# Mutating a helical minibinder against an ester cyclase

The target is an ester cyclase from a Chloroflexota bacterium, possibly a single domain of it: MAEDFEGINPRGFTRRGSEGLRDHIRLWIAAFHDSNIEVTNVFSTKDQTVVEFIGRGTHTGPLPGPSGDIPPTGRKAEVRFCEVYRFKNGKIASIHTYYDALDLMRQLGVNSF

The starting binder is a 65-residue minibinder: MKSFEELLKDKEMPEGVKSVLTVLLEVIKAAKKVFKDEKTVKKIEKLADKLVEIVLEIYKLFKKQ

Co-folded model of the target and the binder:
Amino acid sequence: MAEDFEGINPRGFTRRGSEGLRDHIRLWIAAFHDSNIEVTNVFSTKDQTVVEFIGRGTHTGPLPGPSGDIPPTGRKAEVRFCEVYRFKNGKIASIHTYYDALDLMRQLGVNSF
Amino acid sequence: MKSFEELLKDKEMPEGVKSVLTVLLEVIKAAKKVFKDEKTVKKIEKLADKLVEIVLEIYKLFKKQ
């Protein structure tokens, strides 16, 4: 019954095409406008590129959460990401983003999981 | 056309926007190394141009704030 909740089981997001990419970018920049990214690993297969990176920033804008938008906390966060870009016919077909959402909420001081 | 690298040197560009550009640049570079078909490589290069346009649109939203 609880298999779908995000607080305990880290879930990635799937976004499609350029509109999905735009929404993905807007979400993270809006919540952490001062974000700094350190790329730690990049490799490709024939149709996929995997990028691992550390994102750091201050939580200064609304961030979507399991119970609605989390208002800015002013706290700093450091989160490891893995993103998988799938290409088809020279276009981005999907983006899978993986990170530990529970750890992020803990860093921001969010007590309602 | 401005490149990812030229946009990364823009000192008025917000760090969050530059961070996104950095990730996208690395993704495009890695993808170009793997695909051997010249038509696909050219499509990836056109994708890079479209990604720059998207980032510039988001940058305009931040400038209005």

The site on the target spans a helix (Ser18 to Ala30), several strands (including Ile37, Thr49, Tyr85, Phe87 and Ile92) and the adjoining loops. It mixes hydrophobic side chains with polar and charged ones such as Arg22, Arg26 and Asp34.

All structures and binding outcomes here are computational predictions, and none has been measured. Each variant is built on the best design so far, the incumbent, and compared with it. The first incumbent is the starting binder, which has no reliably predicted position on the target.

## 1. Binder positions 31, 40 and 47

For this binder, valine in place of Ala31, isoleucine in place of Thr40 and arginine in place of Leu47 are together predicted to hinder binding. The mutations add branched side chains to helices 2 and 3 and a charge to helix 3. Neither design docks reliably, so contacts cannot explain the decline. The starting binder remains the incumbent.

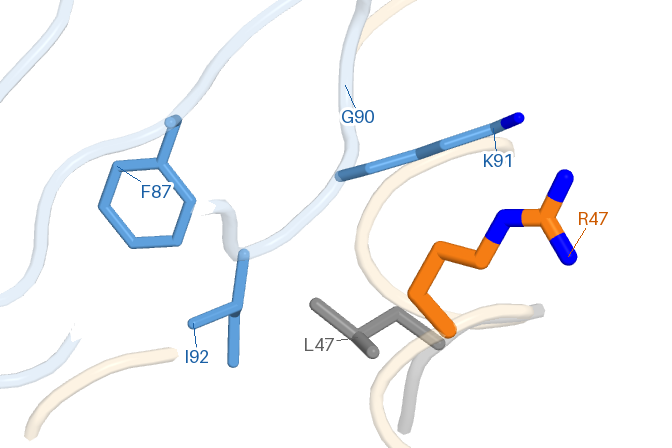
Arginine in place of Leu47 near target Phe87, Lys91 and Ile92, with the old side chain gray, the new one orange and target residues blue. Only one of the repeated predictions is pictured each time, with dashes for its possible hydrogen bonds; the description keeps to bonds found in a majority of the models.

## 2. Binder positions 6, 17 and 47

Relative to the incumbent, lysine in place of Glu6 and phenylalanine in place of both Val17 and Leu47 make a better predicted binder. A defined complex now emerges. Phe17 in helix 2 rests against target Ile29, Phe47 in helix 3 lies against target Lys91 and Ile92, and Lys6 in helix 1 makes no lasting contact. The rings may anchor the two helices by burying nonpolar surface, although no mutation is tested alone. All three carry forward.

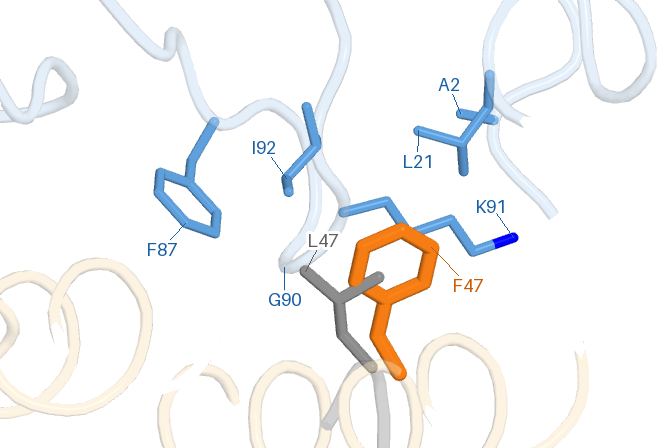
Phenylalanine in place of Leu47, with target Leu21, Phe87, Lys91 and Ile92.

## 3. Binder position 27

Introducing tryptophan in place of Val27 sharply lowers predicted affinity. From helix 2, the valine nestles among target Thr49, Val51, Tyr85 and Phe87, whereas the variant has no dependable binding position. The indole ring is probably too large for this space. Val27 stays.

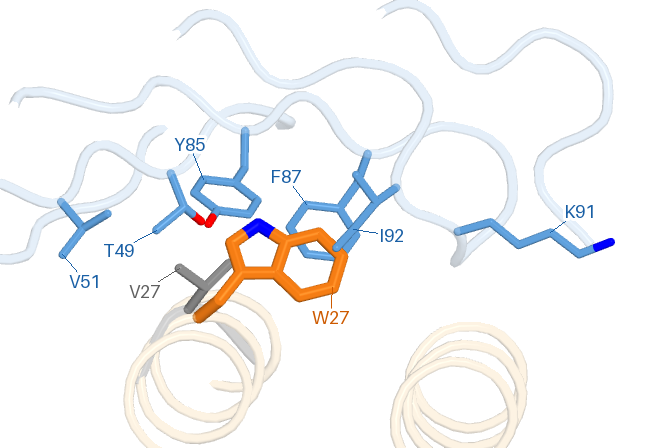
Tryptophan in place of Val27, overlaid on the earlier design's pose, with target Thr49, Val51, Tyr85 and Phe87.

## 4. Binder positions 35, 47 and 51

With tryptophan in place of Phe35, leucine in place of Phe47 and methionine in place of Leu51, predicted binding is weaker than the incumbent's. The loop residue Trp35 keeps the contact with target Lys46 and adds a hydrogen bond to its backbone. In helix 3, Leu47 trades target Ile92 for Phe87, while Met51 presses on Ile92, which Leu51 only grazed.

Elsewhere the binder gains contacts with target Ser18, Val39 and Val42. However, its Ile28 and Ala31 leave target Phe87, and its Ala30 loses a backbone hydrogen bond to target Ser44. These losses may outweigh the gains, and the variant is dropped.

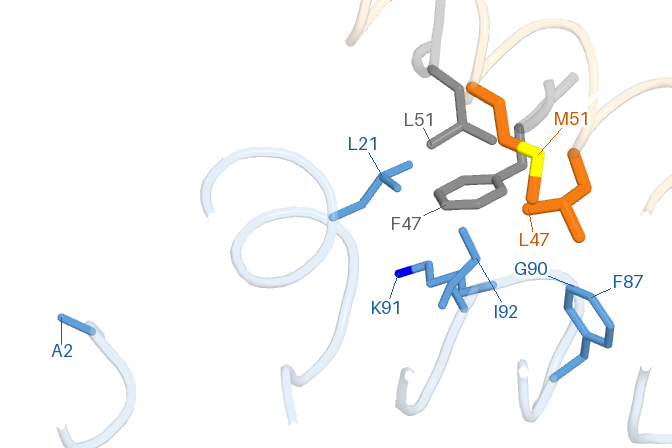
Leucine in place of Phe47 and methionine in place of Leu51, with target Phe87, Lys91 and Ile92.

## 5. Binder positions 19 and 26

Aspartate in place of Ser19 with asparagine in place of Glu26 is expected to leave the binder far less able to bind. In helix 2, Ser19 sits against target Ser35 and Ile37 and hydrogen-bonds to the Ser35 backbone, while Glu26 only brushes target Val42. The variant does not dock reliably, perhaps because aspartate is larger than serine and cannot normally donate a hydrogen bond. Neither mutation is kept.

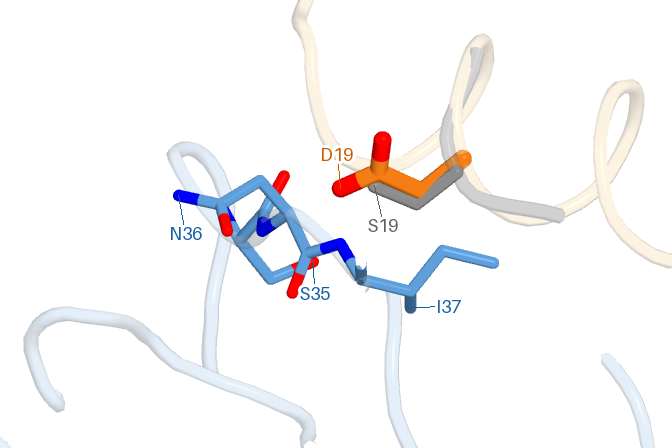
Aspartate in place of Ser19, with target Ser35, Asn36 and Ile37.

## 6. Binder positions 28, 43 and 58

The variant with phenylalanine in place of Ile28, tyrosine in place of Lys43 and arginine in place of Ile58 is modelled to engage the target far less strongly than the incumbent. No defined complex remains. Previously, Ile28 in helix 2 met target Phe87, while in helix 3 Lys43 skimmed target Asn89 and Gly90 and Ile58 lay on target Ile25 and Arg26. Charge repulsion at position 58 and crowding at 28 are both plausible causes. The incumbent stands.

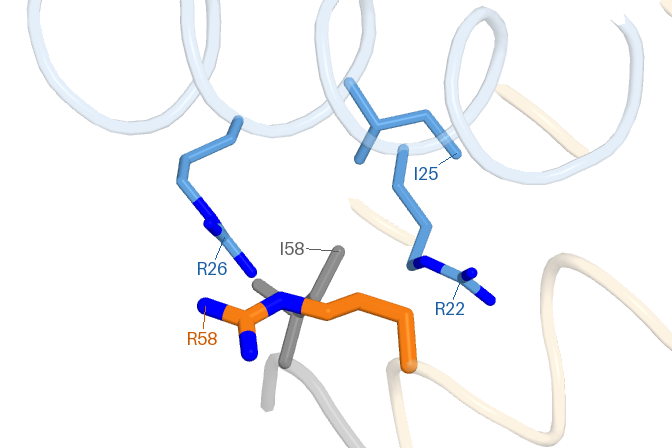
Arginine in place of Ile58, with target Arg22, Ile25 and Arg26.

## 7. Binder positions 50 and 51

For this binder, serine in place of Lys50 and asparagine in place of Leu51 greatly hinder predicted binding. In helix 3, Lys50 lies close to the like-charged target Arg22, and Leu51 lightly touches target Leu21 and Ile92. Although the mutations remove that repulsion, the variant finds no reliable position. Both new residues favor helices less, and asparagine suits nonpolar neighbors poorly, which may explain the loss. The pair is discarded.

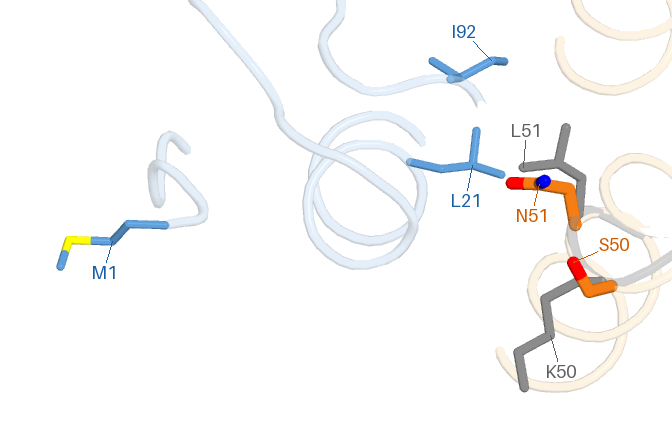
Asparagine in place of Leu51 and serine in place of Lys50, with target Leu21 and Ile92.

## 8. Binder positions 31 and 43

Relative to the incumbent, leucine in place of Ala31 and arginine in place of Lys43 make a poorer predicted binder. Ala31 holds its methyl group against target Phe87, and Lys43 has only glancing contact with the target's Asn89 loop. The variant's placement is uncertain. Since arginine preserves the charge, crowding by leucine seems the likelier cause. Neither mutation carries forward.

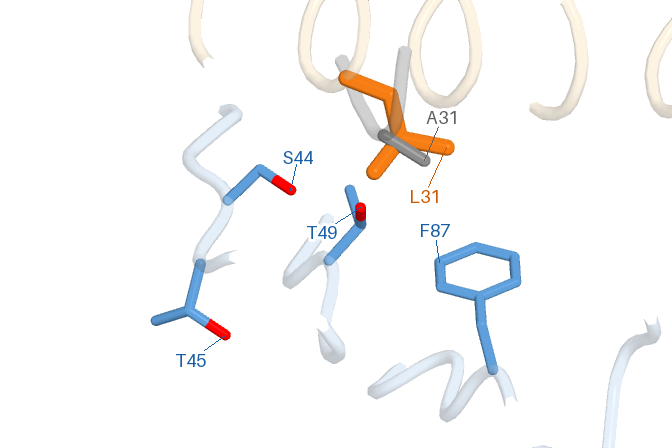
Leucine in place of Ala31, with target Ser44, Thr45, Thr49 and Phe87.

## 9. Binder position 24

Introducing histidine in place of Leu24 greatly lowers predicted affinity. The leucine, in helix 2, rests on target Tyr85, and with histidine the complex is no longer well defined. A flat, polar ring probably substitutes poorly for an aliphatic side chain here. Leu24 stays.

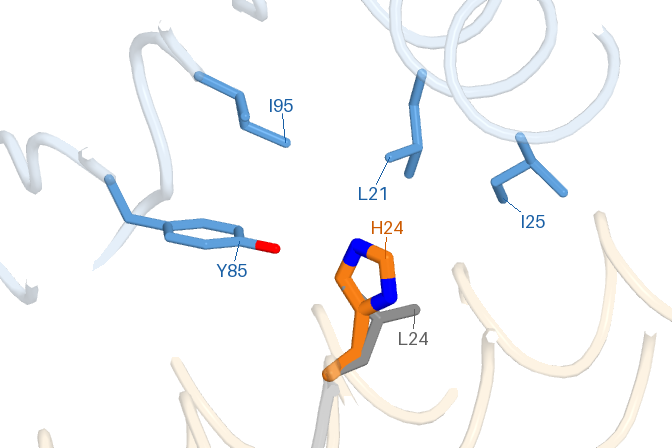
Histidine in place of Leu24, with target Leu21, Ile25, Tyr85 and Ile95.

## 10. Binder positions 31 and 44

With glutamate in place of both Ala31 and Ile44, predicted binding is far weaker than the incumbent's. Ala31 meets target Phe87 and Ile44, in helix 3, covers target Gly90, but the variant has no settled position. Burying carboxylates at these close contacts would probably cost more in lost hydration than it returns. The incumbent is unchanged.

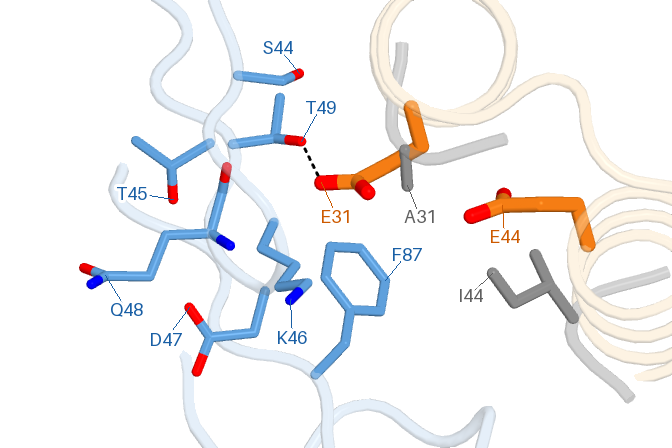
Glutamate in place of Ala31 and Ile44, with target Ser44, Asp47, Thr49 and Phe87.

## 11. Binder positions 19, 57 and 58

Tryptophan in place of Ser19, tyrosine in place of Glu57 and alanine in place of Ile58 are expected to leave the binder much less able to bind. Reliable docking disappears, along with Ser19's hydrogen bond to target Ser35, Glu57's salt bridge from helix 3 to target Arg22, and Ile58's contact with target Ile25 and Arg26. Added bulk, lost charge and lost nonpolar surface could each contribute. All three are dropped.

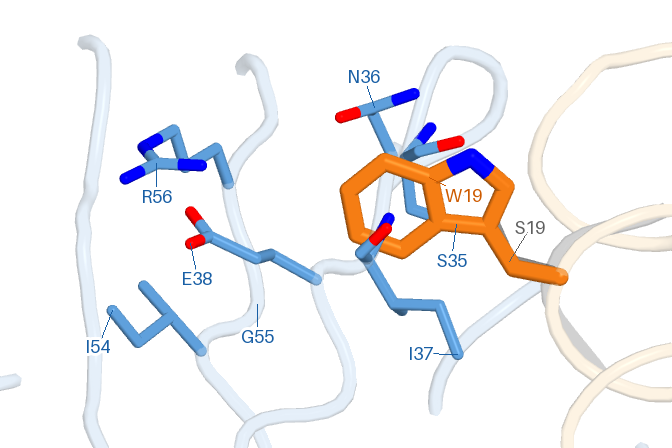
Tryptophan in place of Ser19, overlaid on the earlier design's pose, with target Ser35, Asn36 and Ile37.

## 12. Binder position 39

The variant with glutamate in place of Lys39 is modelled to engage the target more strongly than the incumbent. Neither side chain touches the target consistently, so contacts do not explain the gain. A negative charge near the start of helix 3 might stabilize that helix. Glu39 carries forward.

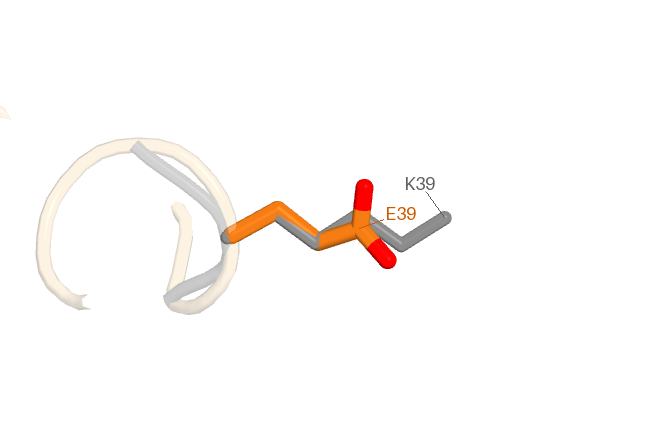
Glutamate in place of Lys39, with no target residue close enough to be drawn.

## 13. Binder positions 15 and 40

For this binder, glutamine in place of Glu15 and isoleucine in place of Thr40 help predicted binding. In helix 2, Gln15 keeps the contact with target Asp34, now without a like charge, and also reaches target Asn36. In helix 3, Ile40 meets target Asn89 where threonine had no lasting partner, and the binder's Lys43 now lies against Asn89 and hydrogen-bonds to it. Either mutation could account for the gain, and both are kept.

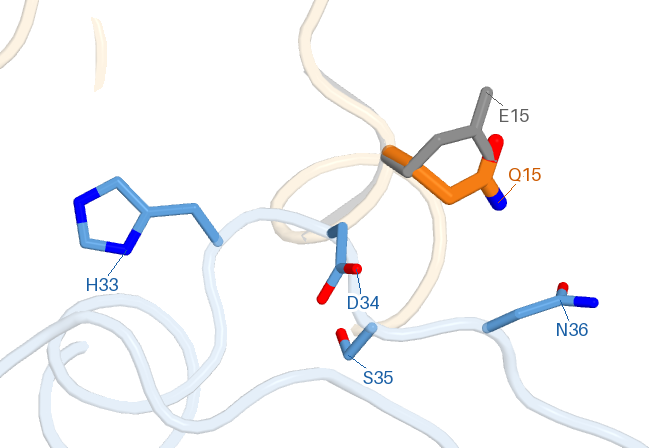
Glutamine in place of Glu15, with target His33, Asp34, Ser35 and Asn36.

## 14. Binder positions 19, 26 and 27

Relative to the incumbent, asparagine in place of Ser19, lysine in place of Glu26 and arginine in place of Val27 make a far poorer predicted binder. Ser19 was hydrogen-bonded to target Ser35, Glu26 grazed target Val39 and Val42, and Val27 filled the patch around target Tyr85 and Phe87. The variant cannot be placed reliably. A charge in that patch is a likely cause, though this variant cannot separate the three mutations. None is kept.

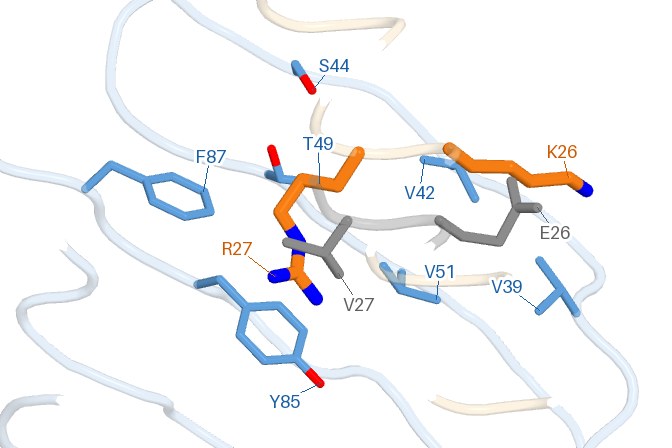
Arginine in place of Val27 and lysine in place of Glu26, with target Val39, Val42, Tyr85 and Phe87.

## 15. Binder position 27

Introducing arginine in place of Val27, this time alone, sharply lowers predicted affinity. Valine's fit against target Thr49, Val51, Tyr85 and Phe87 again gives way to an ill-defined complex. This mutation is therefore damaging by itself, and with the tryptophan result it suggests a space suited to a compact, nonpolar side chain. Val27 stays.

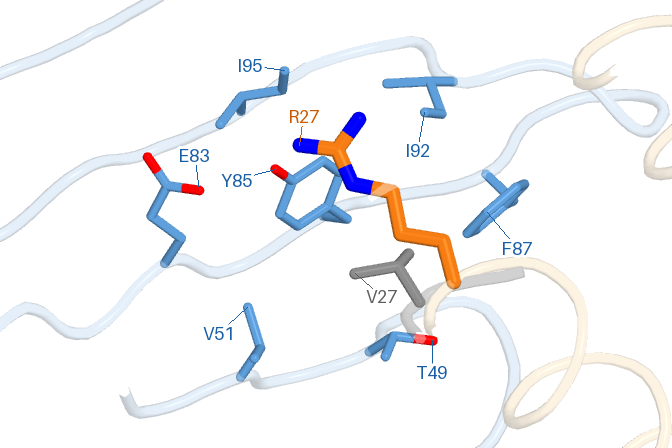
Arginine in place of Val27, overlaid on the earlier design's pose, with target Thr49, Val51, Tyr85 and Phe87.

## 16. Binder positions 26 and 27

With serine in place of Glu26 and leucine in place of Val27, predicted binding is much weaker than the incumbent's. Glu26's light contact with target Val39 and Val42 and Val27's closer fit are replaced by uncertain docking. Leucine is still hydrophobic, so even modest extra length may be too much, although serine could also weaken helix 2. The incumbent holds.

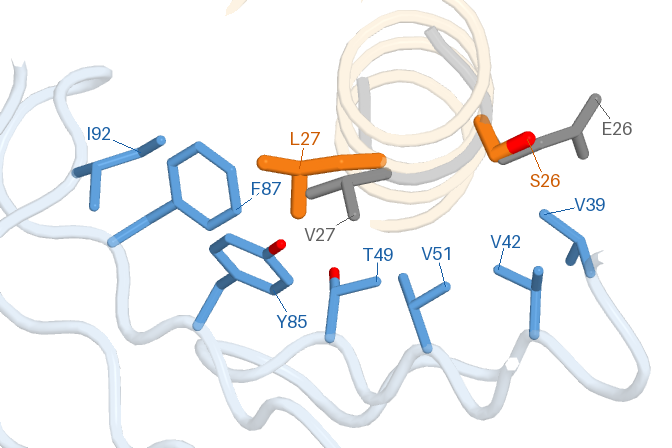
Leucine in place of Val27 and serine in place of Glu26, with target Val42, Val51, Tyr85 and Phe87.

## 17. Binder positions 16 and 61

Proline in place of Gly16 with glutamate in place of Leu61 is expected to leave the binder better able to bind. Glycine's backbone hydrogen bond to target His33 gives way to a proline ring resting on target Ile29, Asp34 and Ser35. Proline is often tolerated in a helix's first turn, as here in helix 2. In helix 3, Glu61 forms a salt bridge with target Arg26, where leucine had no stable contact.

The binder's Ser19, Leu51 and Phe62 gain contact with target Asn36, Ile92 and Arg26, respectively. Ser19 loses its hydrogen bond to the target's Ser35 backbone, and the binder's Val20 and Val23 leave target Ile29 and Phe53. The new packing and charge pairing plausibly outweigh these losses, and both mutations carry forward.

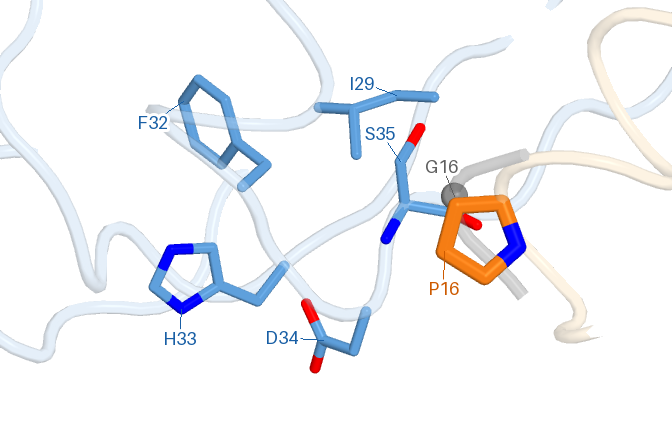
Proline in place of Gly16, with target Ile29, His33, Asp34 and Ser35.

## 18. Binder position 24

The variant with histidine in place of Leu24 is modelled to engage the target far less strongly than the present incumbent. This time the complex stays defined. Leucine only skims target Tyr85 and Ile92, whereas histidine lies against Tyr85 and hydrogen-bonds to it.

The binder also gains contacts with target Val51 and Asn89, but its Ile28 leaves target Phe87, Phe47 leaves target Lys91 and Leu51 leaves target Ile92. The new hydrogen bond apparently does not make up for the disturbed packing. Leu24 stays.

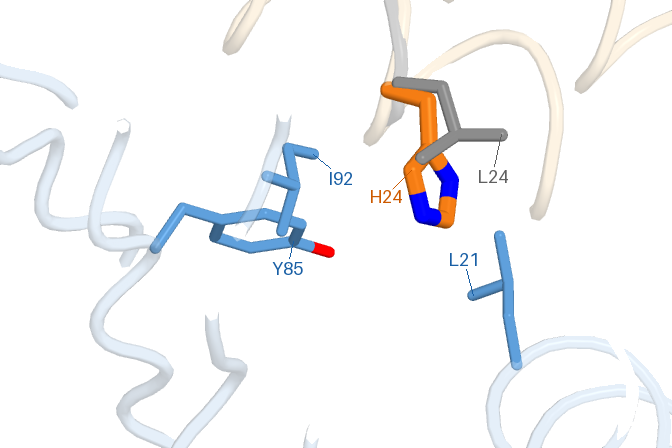
Histidine in place of Leu24, with target Leu21, Tyr85 and Ile92.

## 19. Binder positions 27 and 58

For this binder, arginine in place of Val27 and leucine in place of Ile58 severely hinder predicted binding. In the incumbent, Val27 meets target Thr49, Tyr85 and Phe87, and Ile58 meets target Arg22, Ile25 and Arg26. The variant has no reliable placement. Arginine alone had a similar effect earlier, so little can be inferred about leucine. Neither is kept.

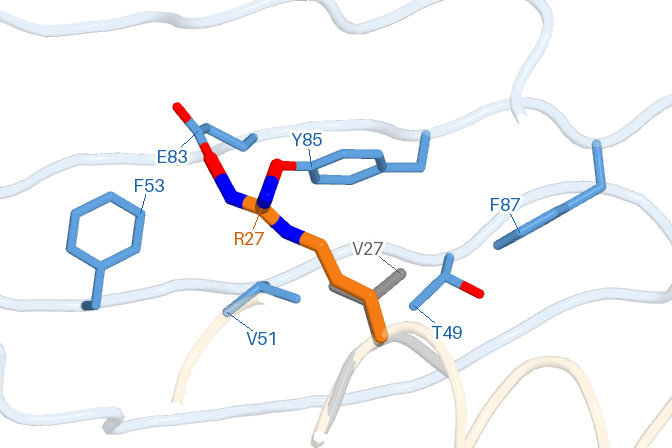
Arginine in place of Val27, with target Thr49, Val51, Tyr85 and Phe87.

## The best design

Variant 17 is the best overall, with a confidently modelled interface and far better predicted binding than the start. It combines Lys6, Gln15, Pro16, Phe17, Glu39, Ile40, Phe47 and Glu61.

Its sequence is: MKSFEKLLKDKEMPQPFKSVLTVLLEVIKAAKKVFKDEEIVKKIEKFADKLVEIVLEIYKEFKKQ

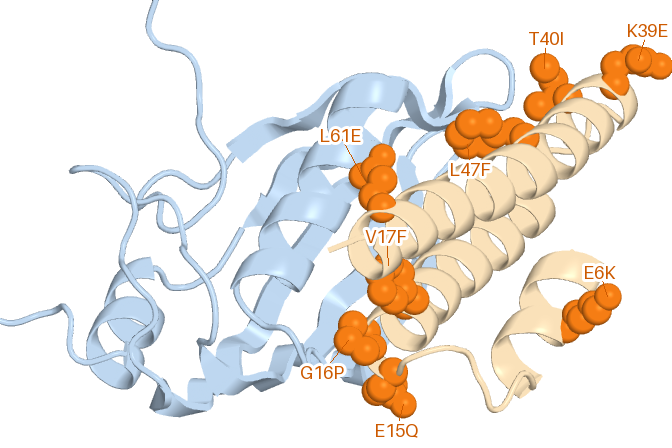
The final complex, with the target pale blue, the binder pale orange and side chains that differ from the start as orange spheres.

## What the target wants from a binder

The predictions favor close nonpolar packing from binder helix 2 onto the target's strands. The clearest evidence, from single mutations, supports compact valine at 27 and aliphatic leucine at 24, beside target Tyr85. The remaining interface preferences rest on contacts and combined mutations. Binder Ile28, Ala31 and Phe35 gather on target Phe87, with little apparent room at 31, while Ile44, Phe47 and Leu51 cover target Gly90 to Ile92.

Along the target's helix, the predictions favor nonpolar binder residues (Pro16, Phe17, Val20, Ile58 and Phe62) against target Ile25 and Ile29. Acidic residues at binder positions 57 and 61 pair with target Arg22 and Arg26. A small hydrogen-bonding residue suits position 19, where serine now bonds to the backbone of target Ile37, and neutral glutamine suits position 15. Away from the interface, glutamate at 39 is favored for reasons that remain unclear.

The predictions argue against larger side chains at binder positions 19, 27 and 31, charges at 27, 31, 44 and 58, and polar replacements at 24 and 51. They also argue against gaining a hydrogen bond at the expense of packing around target Phe87.